# Minibinder design against ubiquinone biosynthesis accessory factor UbiT

The target is ubiquinone biosynthesis accessory factor UbiT from Gammaproteobacteria.

Target sequence: MNRLPLPPLPPPGRWVPFPLQKLALERALAIAFREPLAAGALDFLRGRWVAIRIEDACIEWYVTRGFRGLRVIAGGVAPDVSFRGRLRDFALLASRRADPDTLFFQRRLSVTGSTELGLACKNVMDSVEWDRWPPLLRRLVDGAERLSALALGSGRSSL

Starting binder sequence: DPNRVTLTETFSESPESMKKAVKLLTEAKEIKVEKGKKVTIKVRFVVNGKSLDMEFEFDDPGEDFLLFAGILLLPVGFILEVKYQREQ

Every structure and binding effect described here is predicted by computation, not measured.

## 1. Position 78

Substituting F to Y at position 78, in the binder's second helix, is predicted to improve binding. The ring keeps the target's A57, L147, S148 and A151, gives up L152, and gains L87 and a hydrogen bond to D56. Tyrosine probably suits this site because it offers the acid a hydroxyl while still covering nonpolar surface. This variant becomes the incumbent.

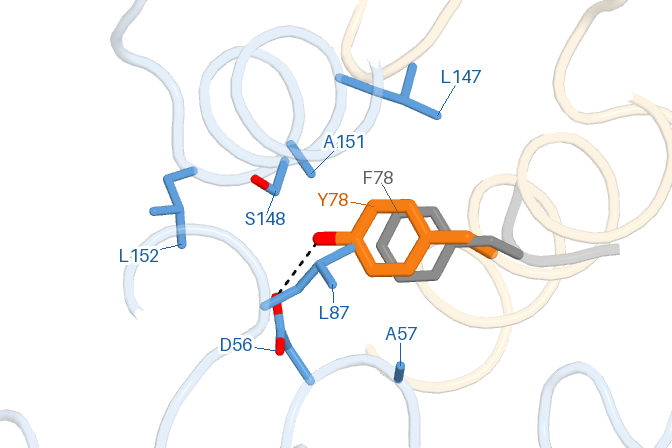
F to Y at position 78, with the old side chain gray, the new one orange, and target residues including D56, L87 and L147 blue. Only one of the repeated predictions is pictured each time, with dashes for its possible hydrogen bonds; some don't hold up in repeat predictions, and the text doesn't count them.

## 2. Positions 51 and 73

With S to P at position 51 and L to F at position 73, predicted affinity decreases. Neither new residue holds a target contact, whereas helical L73 lay against the target's L20. The binder shifts, and its Y78 leaves the target's L147 and S148. Proline may distort the third strand, but its effect cannot be separated from the phenylalanine's.

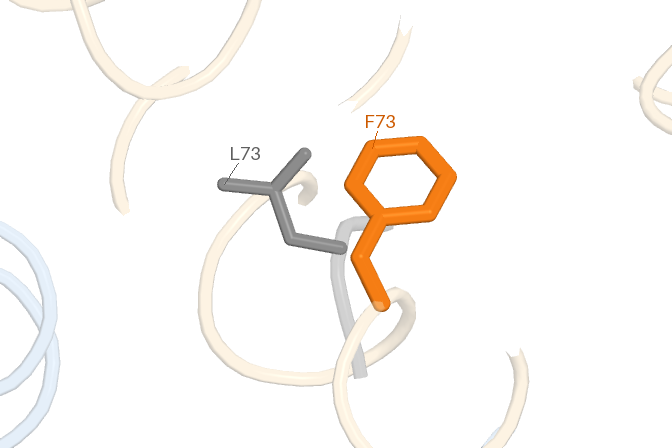
L to F at position 73, with the old binder overlaid on the new pose and no target residue near enough to draw.

## 3. Positions 51, 79 and 85

Combining S to T at position 51, I to F at position 79 and Q to R at position 85 gives a poorer predicted binder. On the second helix, F79 spreads from the target's L147 to L87, S148, A151 and L152, while R85 leaves D56. The binder's T51 makes no lasting contact. The binder repositions, and its Y78 again loses the target's L147 and S148, possibly crowded by the neighboring ring.

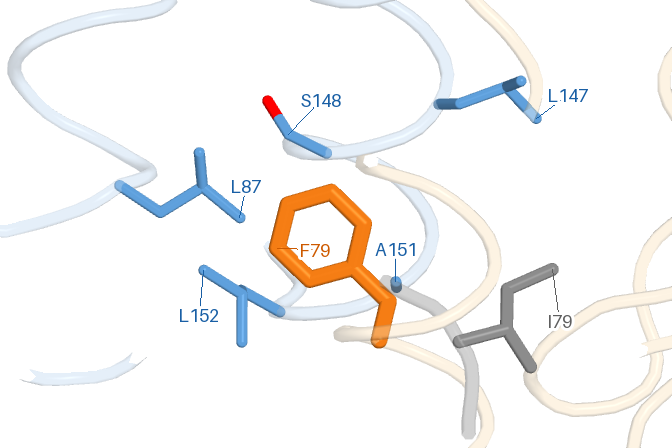
I to F at position 79, with target L87, L147, S148, A151 and L152.

## 4. Position 79

Predicted affinity is essentially unchanged by I to M at position 79. Both side chains rest against the target's L147, which seems to accept a branched or an unbranched nonpolar partner. The incumbent stays.

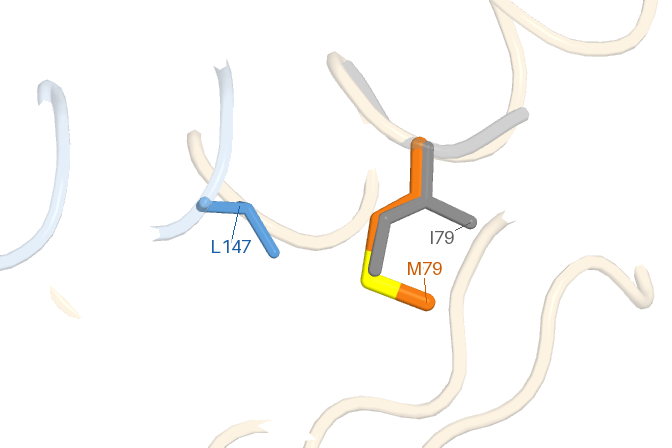
I to M at position 79, beside target L147.

## 5. Positions 54 and 81

Together, M to I at position 54 and E to G at position 81 are predicted to impair binding severely. On the third strand, I54 only grazes the target's G143, which methionine covered. Glycine removes E81's salt bridge to the target's R14 and its contacts with A57 and C58, and may loosen the second helix. The binder also moves, and either substitution could contribute.

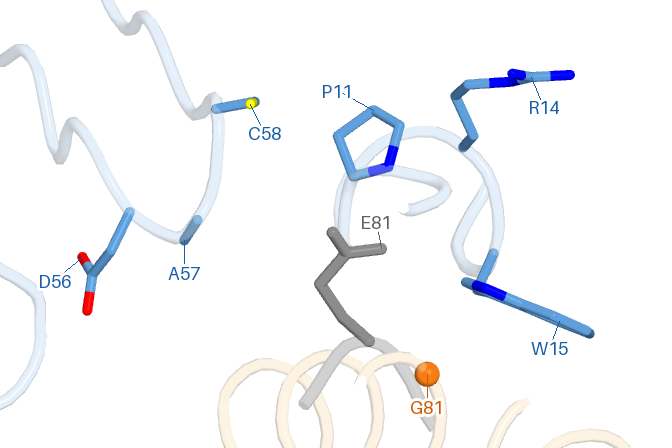
E to G at position 81, with target residues including R14, W15, A57 and C58.

## 6. Position 50

Reversing a charge on the third strand, K to E at position 50, decreases predicted affinity. Both residues touch the target's L150, so the local contacts do not explain the loss. The binder does settle differently, once more drawing its Y78 away from the target's L147 and S148.

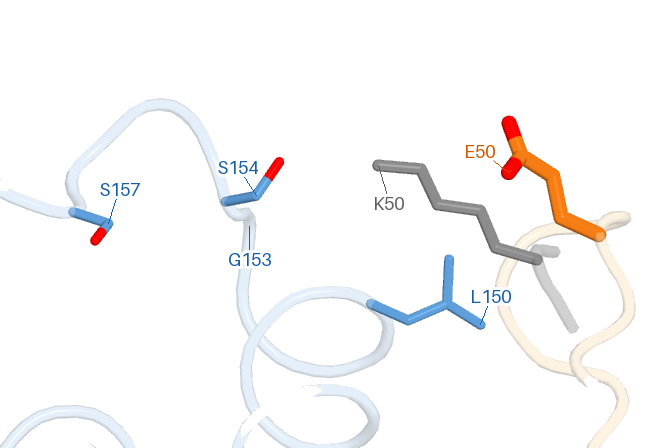
K to E at position 50, with target L150, G153, S154 and S157.

## 7. Positions 67, 79 and 82

The variant with L to Y at position 67, I to V at position 79 and V to L at position 82 is a much poorer predicted binder. These second-helix positions previously met the target at R27, A28 and L136 (position 67), L147 (79) and A151 (82). The new complex is too uncertain for its contacts to be read. Tyrosine may be too bulky for leucine's site, but that is conjecture.

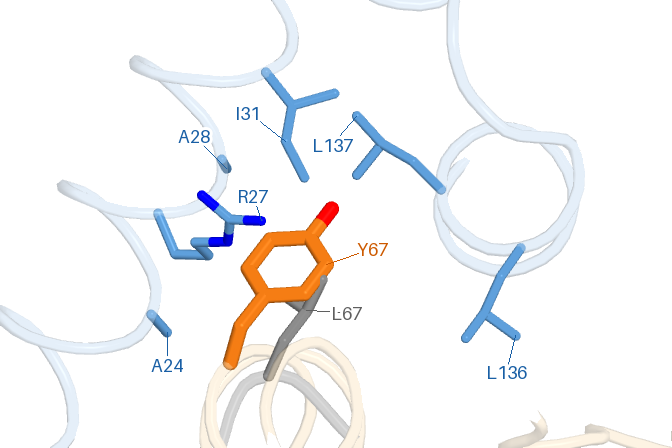
L to Y at position 67, with target residues including R27, A28, I31 and L136.

## 8. Positions 15, 32 and 79

Predicted affinity increases with P to L at position 15, K to L at position 32 and I to M at position 79. In the first helix, L15 reaches the target's W15, which proline did not, while L32, like the lysine, has no regular partner. The binder's M79 stays on the target's L147, and its F56 gains L136 and L140.

Methionine alone was neutral in variant 4, pointing toward the first-helix substitutions. Leucine against tryptophan is a plausible source of the gain, though it is not isolated. All three carry forward.

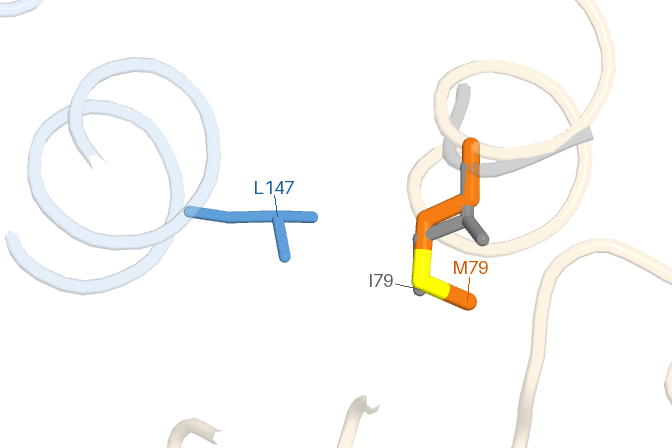
I to M at position 79, next to target L147.

## 9. Position 67

On its own, L to A at position 67 is predicted to impair binding sharply. Leucine reaches from the second helix to the target's R27, A28, I31, L136 and L140, whereas alanine merely brushes L23, A24 and R27. The binder's E55 also loses its backbone hydrogen bond to the target's R139. Leucine appears to fill a largely hydrophobic pocket that a methyl group cannot.

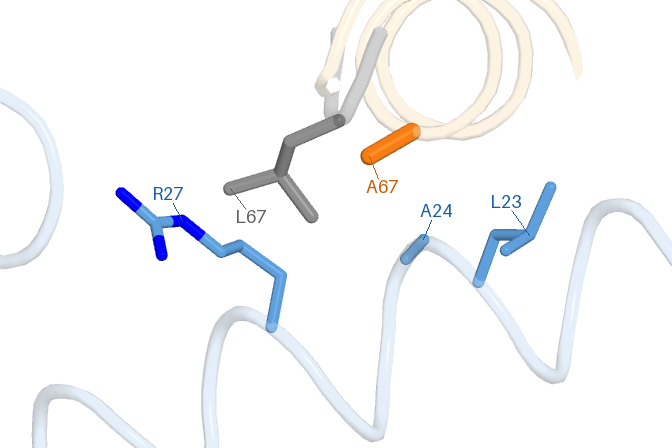
L to A at position 67, with the old binder overlaid on the new pose and target L23, A24 and R27 drawn.

## 10. Positions 47, 63 and 64

Making V to A at position 47, E to M at position 63 and D to S at position 64 greatly decreases predicted affinity. On the second strand, A47 keeps the target's L150 but loses A151, and the binder's K50 loses L150. On the second helix, M63 gains the target's R27, while S64 scarcely reaches L136. Thinner packing and the removal of acids near an arginine are both possible causes.

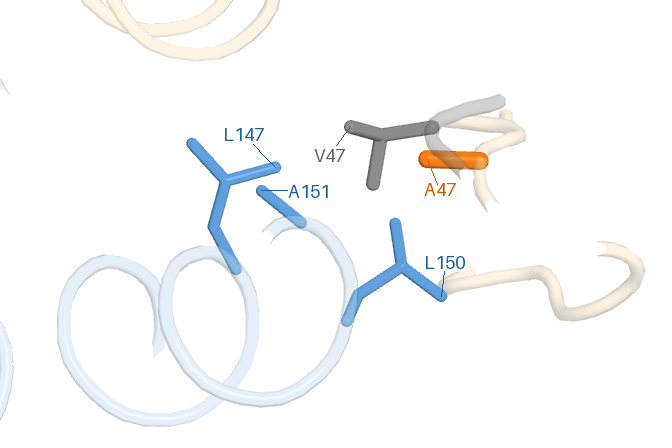
V to A at position 47, with target L147, L150 and A151.

## 11. Positions 74 and 75

Pairing L to M at position 74 with P to F at position 75 yields a better predicted binder. M74 keeps the target's Q21 and trades V16 for W61. Proline only skimmed the target's L147, but F75 lies across G143, A144 and L147, where the small glycine and alanine leave room for a ring. Removing proline may also steady the second helix. The credit cannot be divided, and both substitutions enter the incumbent.

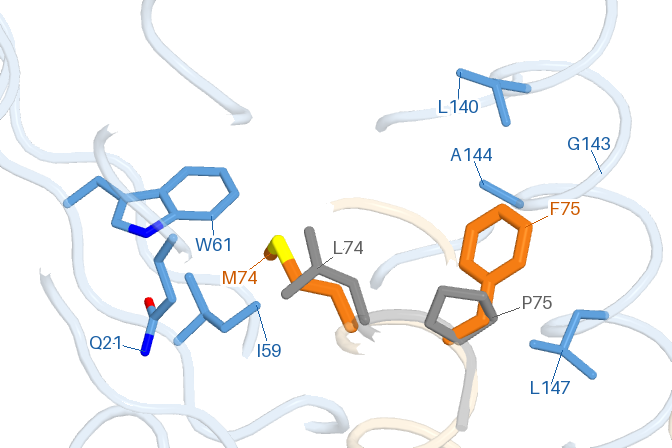
L to M at position 74 and P to F at position 75, with target residues including Q21, W61, G143, A144 and L147.

## 12. Position 75

F to L at position 75 has no appreciable effect on predicted affinity. Leucine retains the target's A144 and L147, though not G143, so a sizeable nonpolar side chain seems sufficient without being aromatic. The incumbent keeps phenylalanine.

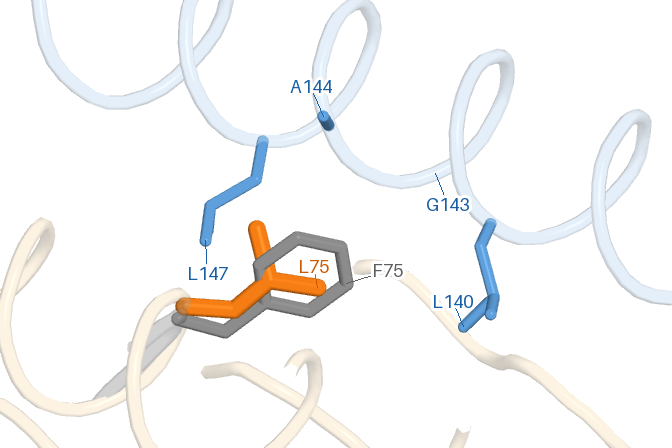
F to L at position 75, with target L140, G143, A144 and L147.

## 13. Position 81

The single substitution E to L at position 81 is predicted to impair binding. Leucine touches the target's P12 and A57 but forfeits the R14 salt bridge, the W15 hydrogen bond and contact with C58. The binder's L15 also loses the target's P5 and W15. Consistent with variant 5, nonpolar contact seems a poor replacement for the carboxylate.

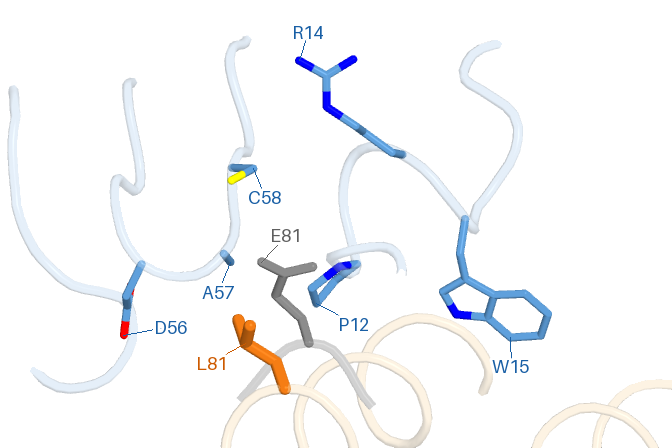
E to L at position 81, with target residues including P12, R14, W15 and A57.

## 14. Position 68

With F to M at position 68, predicted affinity stays about level. Either side chain makes only glancing contact with the target's L140, so this second-helix position probably contributes little directly. The incumbent is retained.

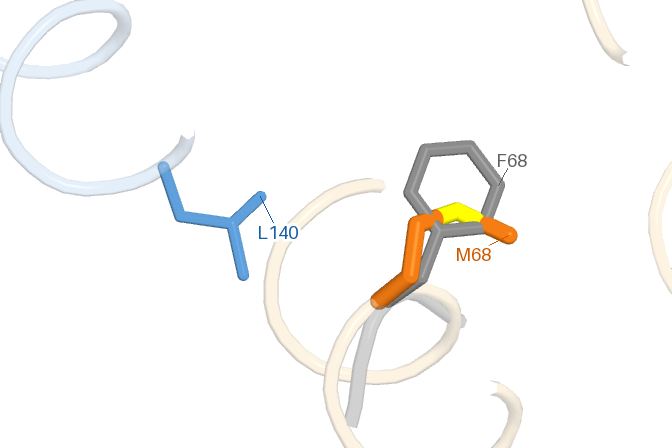
F to M at position 68, near target L140.

## 15. Positions 58, 78 and 82

A far poorer predicted binder results from F to Y at position 58, Y to R at position 78 and V to I at position 82. R78 forms a salt bridge with the target's D56 but abandons L147, S148 and A151. On the third strand, Y58 largely withdraws from the target's L136, while the binder's I82 keeps A151. Although no substitution is isolated, the new charge pair apparently cannot offset the lost packing.

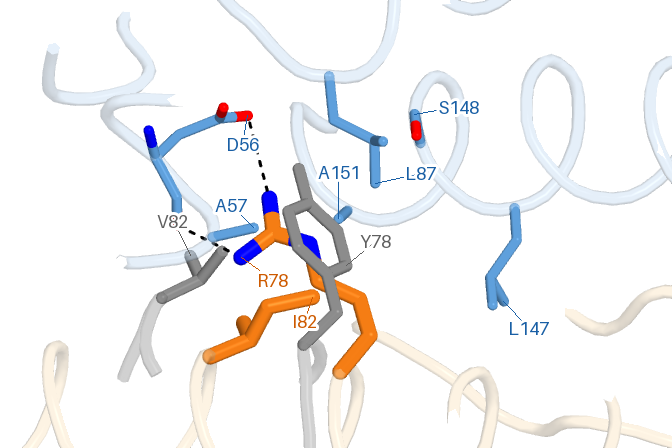
Y to R at position 78 and V to I at position 82, with target residues including D56, L87, L147 and A151.

## 16. Position 48

N to W at position 48, in a binder loop, leaves predicted affinity much the same. Asparagine hydrogen-bonds to the backbone of the target's L150 and A151. Tryptophan keeps a bond to A151 and leans against that residue, perhaps an even exchange. The substitution is not carried forward.

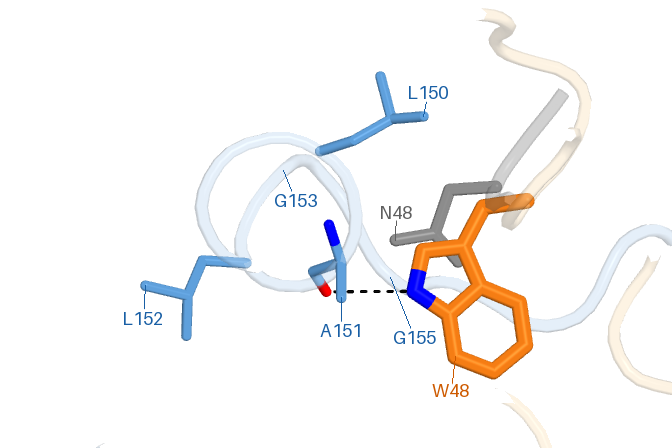
N to W at position 48, with target residues including L150, A151 and L152.

## The final design and what UbiT wants

Variant 11 is the best overall, a far better predicted binder than the start, with a confidently modelled interface. It carries the new residues L15, L32, M74, F75, Y78 and M79.

Final binder sequence: DPNRVTLTETFSESLESMKKAVKLLTEAKEILVEKGKKVTIKVRFVVNGKSLDMEFEFDDPGEDFLLFAGILLMFVGYMLEVKYQREQ

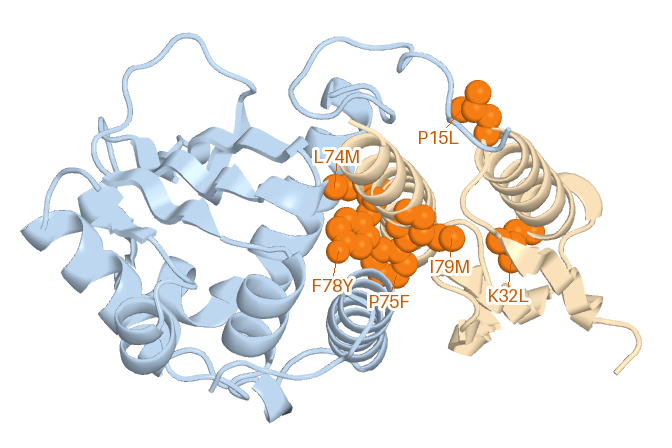
The final complex, with the target pale blue, the binder pale orange, and side chains that differ from the start as orange spheres.

The predictions favor a largely nonpolar second helix with well-placed polar groups. The clearest evidence supports leucine at binder position 67, filling the pocket by the target's A28 and L140; tyrosine at 78, spanning the target's D56 and L147; and glutamate at 81, engaging the target's R14 and W15. They also prefer lysine to glutamate at binder position 50.

Phenylalanine or leucine serves at binder position 75, and methionine or isoleucine at 79. Support for the binder's L15, L32 and M74, and for keeping V47, M54 and F58, comes only from combined substitutions. Binder positions 48 and 68 tolerate the alternatives tried.

The predictions argue against shrinking the binder's L67, removing its E81 carboxylate, or making changes that pull its Y78 away from the target's L147 and S148.